# An antibody against a KEOPS Pcc1-like subunit

An arginine projects from a helix of the target, a Pcc1-like subunit of the KEOPS complex from Euryarchaeota, and in the starting model loops from both chains of an antibody Fv met around it. All structures and outcomes here came from computer prediction, and none was measured in an assay.

Target sequence: MIYGEFEIELGEHADIVYNSLLPELRNTPSQRSDISLALEGGTIKLKVEADDIVSLRAALNTWLRLVKIAYDMVVIK

Starting antibody: VH: QVQLVQSGAEVRKPGASVKVSCKASGDSFIFYEYSWVRQAPGQGLEWMGSIVHVFGMEAYAQKFQGRVTITADESTSTAYMELSSLRSEDTAIYYCARAGEDIGIFDSWGKGTLVTVSS VL: DIQMTQSPSTLSASIGDRVTITCRASEGISNQLAWYQQKPGKAPKLLIYKASSLQSGAPSRFSGSGSGTDFTLTISSLQPDDFATYYCQQYYDDPLTFGGGTKLEIK

The two are predicted to dock like this:
Amino acid sequence: MIYGEFEIELGEHADIVYNSLLPELRNTPSQRSDISLALEGGTIKLKVEADDIVSLRAALNTWLRLVKIAYDMVVIK
Amino acid sequence: QVQLVQSGAEVRKPGASVKVSCKASGDSFIFYEYSWVRQAPGQGLEWMGSIVHVFGMEAYAQKFQGRVTITADESTSTAYMELSSLRSEDTAIYYCARAGEDIGIFDSWGKGTLVTVSS
Amino acid sequence: DIQMTQSPSTLSASIGDRVTITCRASEGISNQLAWYQQKPGKAPKLLIYKASSLQSGAPSRFSGSGSGTDFTLTISSLQPDDFATYYCQQYYDDPLTFGGGTKLEIK
Repeated sequence: MIYGEFEIELGEHADIVYNSLLPELRNTPSQRSDISLALEGGTIKLKVEADDIVSLRAALNTWLRLVKIAYDMVVIK
Repeated sequence: QVQLVQSGAEVRKPGASVKVSCKASGDSFIFYEYSWVRQAPGQGLEWMGSIVHVFGMEAYAQKFQGRVTITADESTSTAYMELSSLRSEDTAIYYCARAGEDIGIFDSWGKGTLVTVSS
Repeated sequence: DIQMTQSPSTLSASIGDRVTITCRASEGISNQLAWYQQKPGKAPKLLIYKASSLQSGAPSRFSGSGSGTDFTLTISSLQPDDFATYYCQQYYDDPLTFGGGTKLEIK
């Protein structure tokens, strides 16, 4: 098992983005990785537990994409 | 495709520092991986380091022994690479590259910045 | 660090030829390998990722294969636009590393 922990600093947008991501924990299960999210002030903490480095990379790519989509939908540009 | 606009050519003396910029067009700058890859004259490609700003992730090749610092400025959508304690062998074209969908896979490249280190 | 060894370093071929370039990793990298094309005075251009996936916009005559330590880039029918230098790159582990390059010259 390989573990990664990432901090996503989104300031005033963190709460809205975090809540947008919560359903994805239930809707994007992976047999090769486990994901948890926590909100701490303006920071979202992403914790990844994966079988190997390839699975960790895949999880990072997926969640980076999900965070970007959530951010874009919540923050009017 | 994103456009990556790099700062102009630089000339430096040995022992000095240089900072090269890479301005990204478009939205979502903080969510992408930006990497710096250099190419000495007649030589191959050499990865120096990467940044994913939103994750606070930075990675560096050990070869540069803490001489390289990669930063990002969200307000200007600009990535920077600073190389200190310059040597003549640091003469190269320095490319900025952005990963597409997957970290470590660079589908967009700047035109390069020539850095010349000479006495 | 994972060393990437390309062969040959220089390859001469004629238009219409089938061309194969090889890349060997010093340790297993699964399928975490990309191929780039670079023409003189230009930045590299992504051709192949995940060892065998063709990048959008890349010509279909390019294909990649391999897994683990041994990888190949194949051009099924060489065109004038294809002579360039080709680099493999692993993204399995940091530091990211490139092969030494293969310069493809038209005979």

Numbering runs sequentially along each chain. Antibody residues are marked heavy or light, and all others belong to the target.

The arginine, Arg57, made hydrogen bonds to the backbone of both CDR3 loops. Light CDR3 also covered Ile53 and Val54, heavy CDR2 lay on the hydrophobic patch of Phe6, Ile8 and Leu64, and heavy CDR1 reached Val67, Lys68 and Tyr71. Each trial was compared with the parent sequence, the best design up to that point.

## The CDR3 loops and their neighbours

Trial 1 changed heavy Glu101 to Met and light Tyr91 to Phe. Their backbones had hydrogen-bonded to Arg65 and Arg57 respectively, and the tyrosine also packed against Arg57. Predicted affinity was about the same, so the parent stayed. Both bonds survived, as backbone bonds can when a side chain is replaced. The ring's packing on Arg57 disappeared, while light Gln32 settled against Val54.

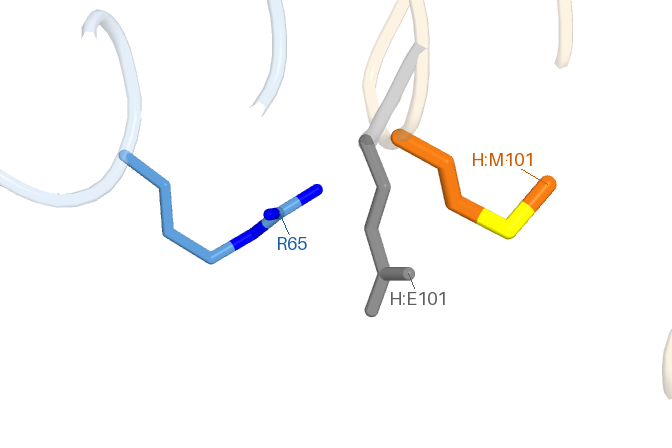
Heavy Glu101 to Met beside Arg65, with the old side chain gray, the new one orange and target residues blue. In every panel, a dashed line is a polar contact in that particular model; the discussion ignores those that don't recur across predictions.

Trial 2 changed heavy Tyr32, which rested on Lys68, to Asn, and light Gln32, which grazed Val54 and Arg57, to Asp. The modelled interaction became far weaker, with no reliable placement of the antibody. Losing a ring against the lysine's hydrocarbon stem may have contributed.

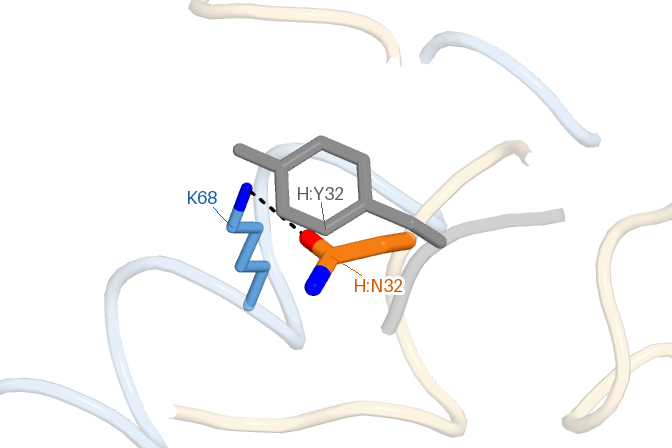
Heavy Tyr32 to Asn beside Lys68.

In trial 3, heavy Val54 became Tyr and heavy Asp102 became Trp. The valine had brushed the Glu7 to Leu10 stretch and Leu64, and the aspartate had packed and hydrogen-bonded with Asn61. Predicted affinity fell sharply, and the binding position was uncertain. Either large ring might have crowded the interface.

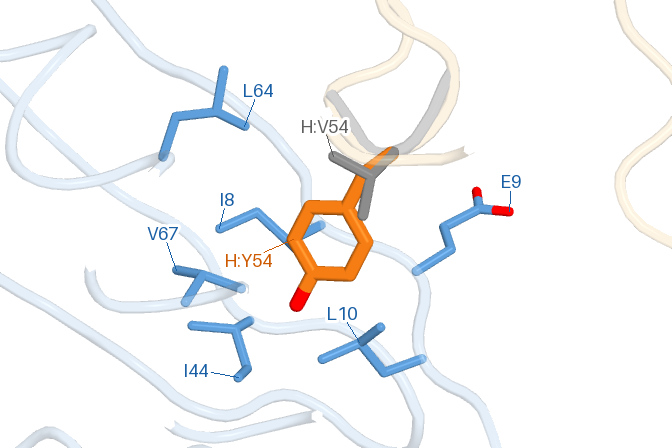
Heavy Val54 to Tyr, overlaid on the parent's pose, near Ile8, Glu9, Leu10 and Leu64.

## The CDR1 loops

Trial 4 changed heavy Phe31, which lay against Val67, Lys68 and Tyr71, to His, and light Ser30, at the fringe of Val54, to Asn. Predicted affinity was much lower, and no dependable complex emerged. A smaller, polar ring may have suited this largely nonpolar surface poorly.

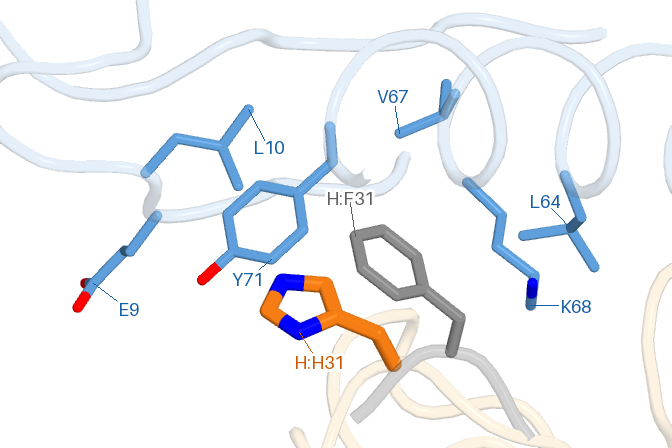
Heavy Phe31 to His near Val67, Lys68 and Tyr71.

Trial 5 replaced the same heavy Phe31 with Trp, and heavy Ser28 with Asn. The serine had touched Lys68 and hydrogen-bonded to Asp72. The modelled interaction weakened greatly. With the pose unresolved, a disturbed fit of heavy CDR1 was only a possible explanation.

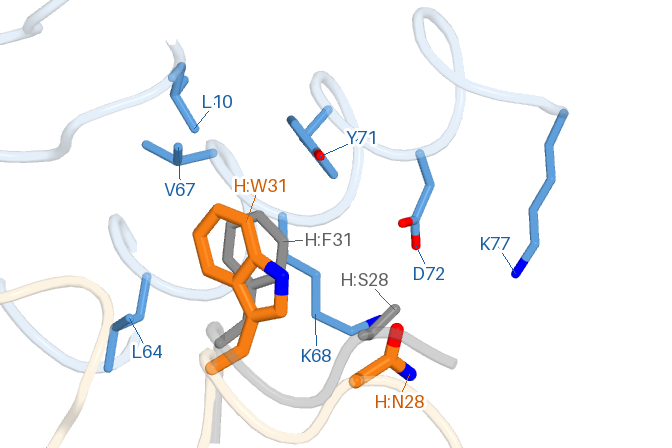
Heavy Phe31 to Trp and heavy Ser28 to Asn near Val67, Lys68, Tyr71 and Asp72.

Trial 6 changed heavy Ile30, which had no consistent target contact, to Tyr, and light Ser30, barely reaching Val54, to Ile. Predicted affinity dropped steeply, and the antibody could not be placed with confidence. The sparse original contacts did not explain why.

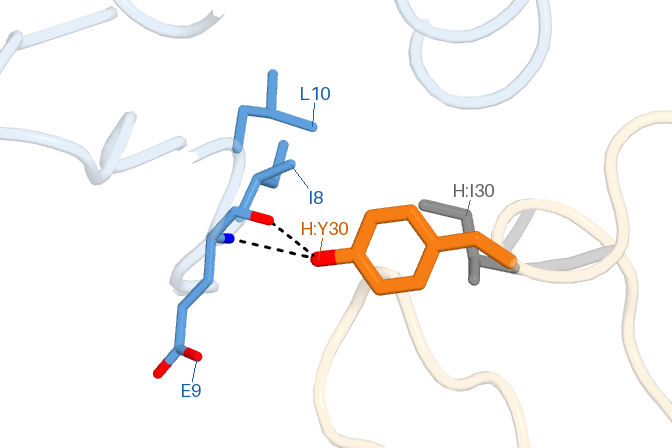
Heavy Ile30 to Tyr near Ile8, Glu9 and Leu10.

## Heavy CDR2 and the light-chain loops

In trial 7, heavy Val52, which packed on Leu64, became Ile, and light Pro95, which had no regular target contact, became Ile too. The modelled interaction got stronger, and this design became the parent sequence. Neither isoleucine touched the target steadily. Light Gln32 gained packing on Val54, light Asp93 left Ile53, and heavy Asp27 approached the like-charged Asp72. These shifts did not clearly explain the gain, which may have come from altered loop shape.

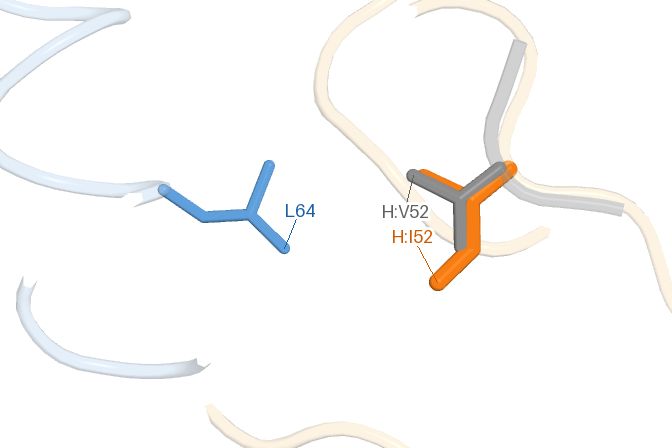
Heavy Val52 to Ile beside Leu64.

Trial 8 changed light Gln32 to Tyr and light Asp94 to Leu. The glutamine had packed on Val54 and hydrogen-bonded to Arg57, while the aspartate had no lasting contact. Predicted affinity rose, and both changes were carried forward into a new parent. The tyrosine lay against Val54 and Arg57, and the leucine lightly touched Ile53, Leu56 and Leu60. Heavy Ile52 now met Leu64, and heavy Phe55 extended to Leu46 and Trp63. Heavy Asp27 moved away from Asp72, though the hydrogen bonds from heavy Ser28 to Asp72 and heavy Asp102 to Asn61 were lost. Better nonpolar packing plausibly outweighed the lost bonds, but neither change could be credited alone.

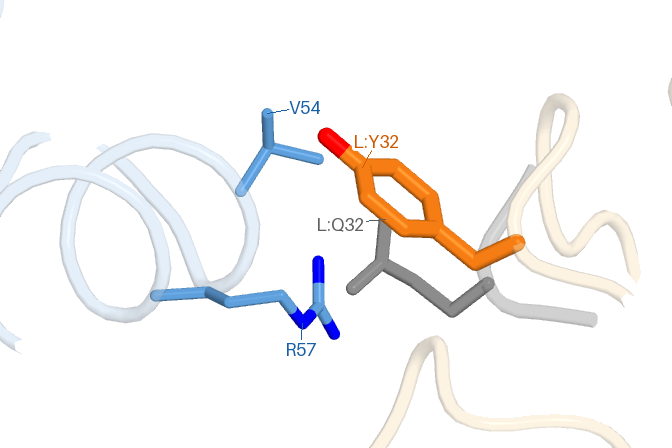
Light Gln32 to Tyr beside Val54 and Arg57.

## Along the helical face

Trial 9 changed heavy Phe31, still against Val67, Lys68 and Tyr71, to Met, and light Tyr91, bonded through its backbone to Arg57, to Asp. Predicted affinity was lower. The methionine kept the same partners and the aspartate added a salt bridge to Arg57, but heavy Phe55 lost Trp63. The charge pair may not have repaid the cost of shedding water, or the flexible methionine may have packed less well.

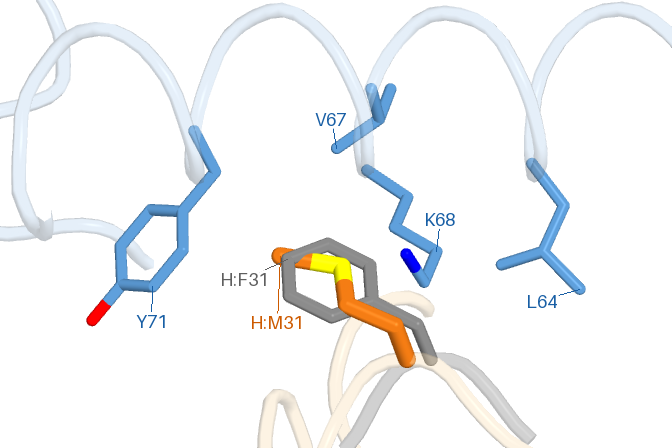
Heavy Phe31 to Met near Val67, Lys68 and Tyr71.

In trial 10, heavy Ile103 became Lys and light Leu94 became Phe. The isoleucine had packed on Arg57 and Leu60, with a backbone bond to Asn61, and the leucine had skimmed Ile53, Leu56 and Leu60. The modelled interaction was much weaker and lacked a trustworthy pose. A positive charge between an arginine and a leucine was a likely liability, although the larger ring could also have interfered.

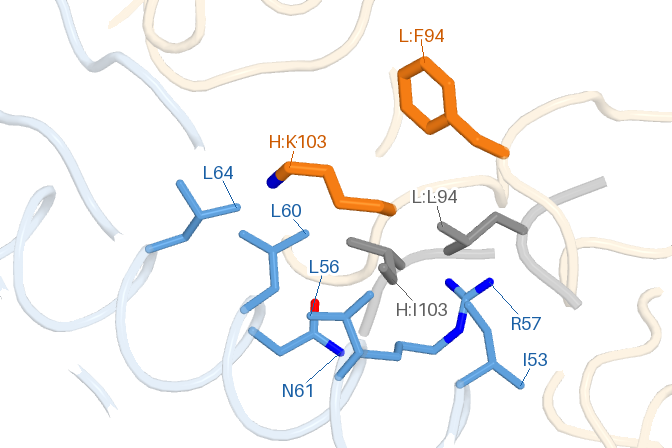
Heavy Ile103 to Lys and light Leu94 to Phe near Ile53, Leu56, Arg57, Leu60 and Asn61.

Trial 11 changed heavy Phe31, on its Val67, Lys68 and Tyr71 patch, to Tyr, and light Tyr92, which covered Ile53 and Val54, to Leu. A large fall in predicted affinity followed. Heavy Tyr31 retained its neighbours, and light Leu92 kept Ile53 and the backbone bond to Arg57 but no longer reached Val54. That lost coverage, or an awkwardly placed hydroxyl on heavy Tyr31, may have been responsible.

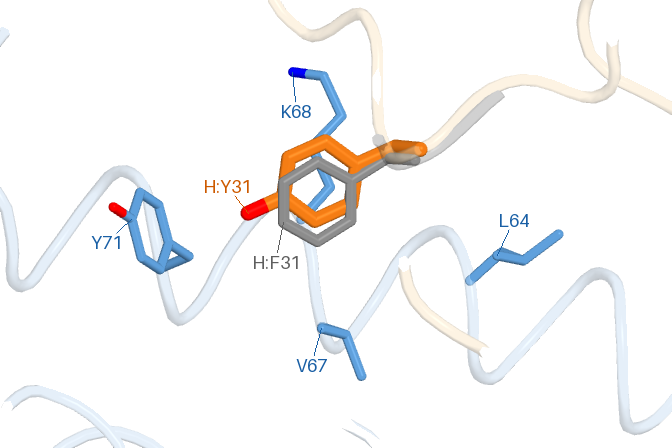
Heavy Phe31 to Tyr near Val67, Lys68 and Tyr71.

## The hydrophobic patch and its flanks

Trial 12 changed heavy Phe55 to Trp and heavy Glu101, which only grazed Asn61, to Gln. The phenylalanine had nestled among Phe6, Ile8, Leu46, Leu60, Trp63 and Leu64. The modelled interaction got far weaker. The tryptophan kept these partners except Leu60, and the glutamine brushed Asn61 and Arg65. Heavy Val54 gained Ile8 and heavy Ser28 regained its bond to Asp72, suggesting that the bulkier ring shifted the antibody.

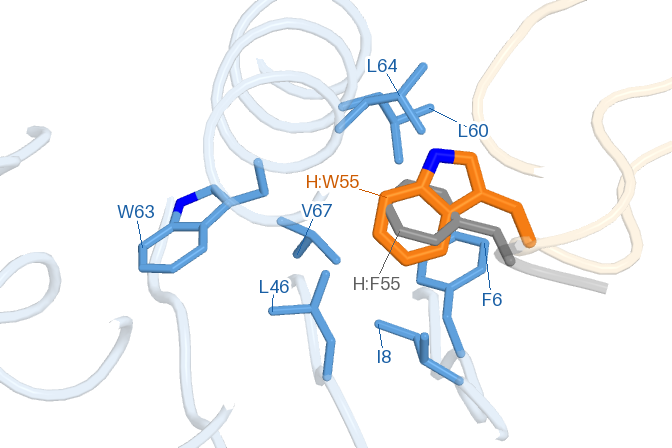
Heavy Phe55 to Trp among Phe6, Ile8, Leu46, Leu60, Trp63 and Leu64.

Trial 13 changed heavy Phe31, against Val67, Lys68 and Tyr71, to Trp, and light Tyr32, against Val54 and Arg57, to Phe. Predicted affinity went down. Both new rings kept their partners, but heavy Ser28 lost Lys68 and heavy Phe55 lost Trp63. The tryptophan may have displaced the heavy loops, or the missing hydroxyl may have mattered.

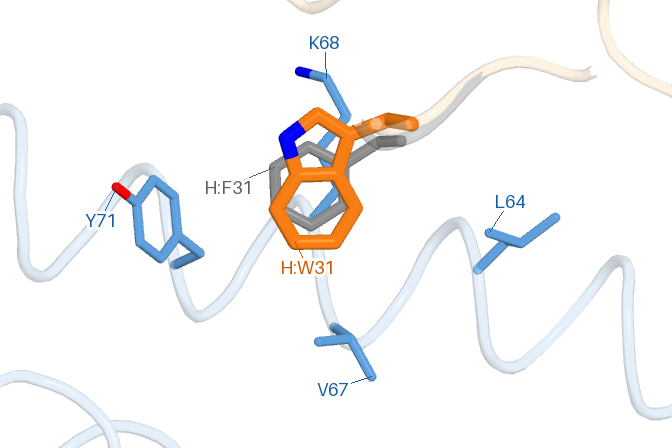
Heavy Phe31 to Trp near Val67, Lys68 and Tyr71.

Trial 14 returned heavy Ile52, packed on Leu64, to Val, and changed light Asp93, at the edge of Arg57, to Glu. The modelled interaction weakened. Each kept its contact and heavy CDR3 gained contacts with Arg57 and Asn61, but heavy Phe55 and heavy Met57 both left Leu60. The isoleucine may therefore have helped position its neighbours in the loop.

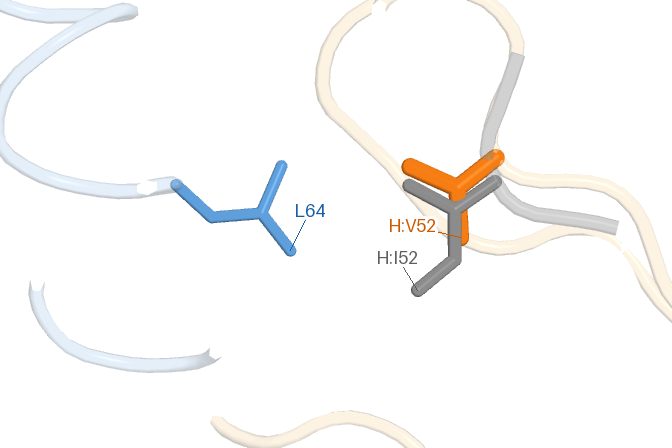
Heavy Ile52 to Val beside Leu64.

In trial 15, heavy Asp102, barely touching Asn61, became Tyr, and light Tyr32, lying on Val54 and Arg57, became Trp. Predicted affinity was far lower. Heavy Tyr102 still only grazed Asn61, and light Trp32 lost Val54, although heavy Ile103 and light Asp93 gained backbone bonds to Arg57. The added bulk seemed to bring a poorer fit.

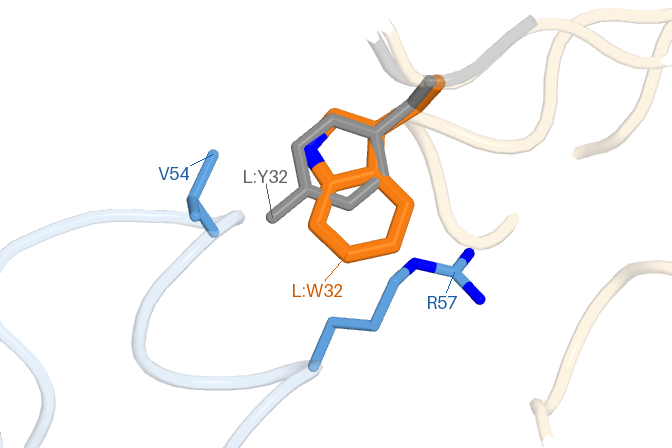
Light Tyr32 to Trp beside Val54 and Arg57.

Trial 16 changed heavy Tyr32, resting on Lys68, to Asn, and heavy Phe55, seated in the hydrophobic patch, to Met. The modelled interaction weakened substantially. The asparagine made no steady contact, and the methionine held Phe6, Ile8 and Leu64 but lost Leu46, Leu60 and Trp63. Both smaller side chains probably left surface uncovered.

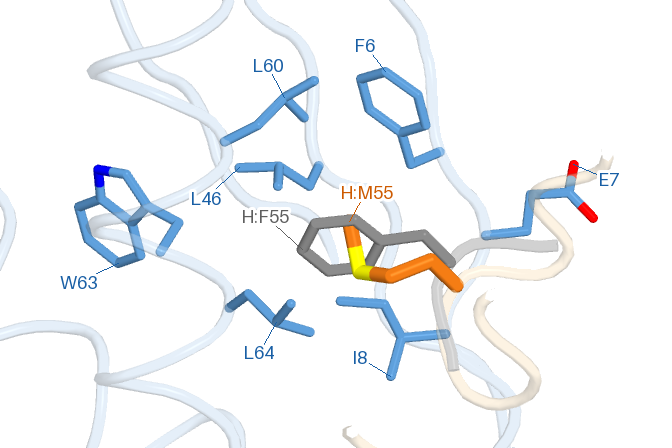
Heavy Phe55 to Met among Phe6, Ile8, Leu46, Leu60, Trp63 and Leu64.

## The resulting interface

The best design came from trial 8 and carried heavy Val52 to Ile, light Gln32 to Tyr, light Asp94 to Leu and light Pro95 to Ile. Its predicted affinity was far higher than the starting antibody's, and its interface was modelled with moderate confidence.

Final antibody: VH: QVQLVQSGAEVRKPGASVKVSCKASGDSFIFYEYSWVRQAPGQGLEWMGSIIHVFGMEAYAQKFQGRVTITADESTSTAYMELSSLRSEDTAIYYCARAGEDIGIFDSWGKGTLVTVSS VL: DIQMTQSPSTLSASIGDRVTITCRASEGISNYLAWYQQKPGKAPKLLIYKASSLQSGAPSRFSGSGSGTDFTLTISSLQPDDFATYYCQQYYDLILTFGGGTKLEIK

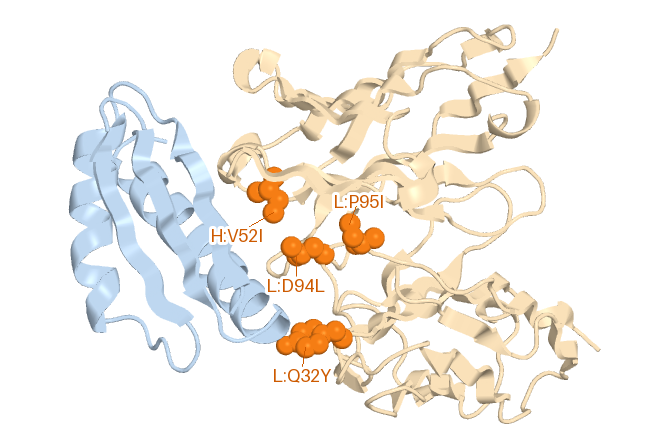
The final complex, with the target pale blue, the antibody pale orange and side chains that differ from the start as orange spheres.

## What the predictions favored

Because changes came in pairs, preferences at single positions remained inferences. On the patch formed by Phe6, Ile8, Leu46, Leu60, Trp63 and Leu64, the predictions favored heavy Phe55, flanked by hydrophobic heavy Ile52 and heavy Met57. At Val67, Lys68 and Tyr71 they favored heavy Phe31, with heavy Tyr32 on the lysine. Around Arg57, Ile53 and Val54 they favored light Tyr32 and light Tyr92, nonpolar heavy Ile103 and light Leu94, and backbone hydrogen bonds from light CDR3 to the arginine.

The predictions argued against replacing these rings with smaller side chains or tryptophan, adding a large ring at heavy position 102, or putting a positive charge at heavy position 103. Even a salt bridge to Arg57 came with lower predicted affinity. Overall, they favored closely fitted aromatic and aliphatic side chains over extra charge or bulk.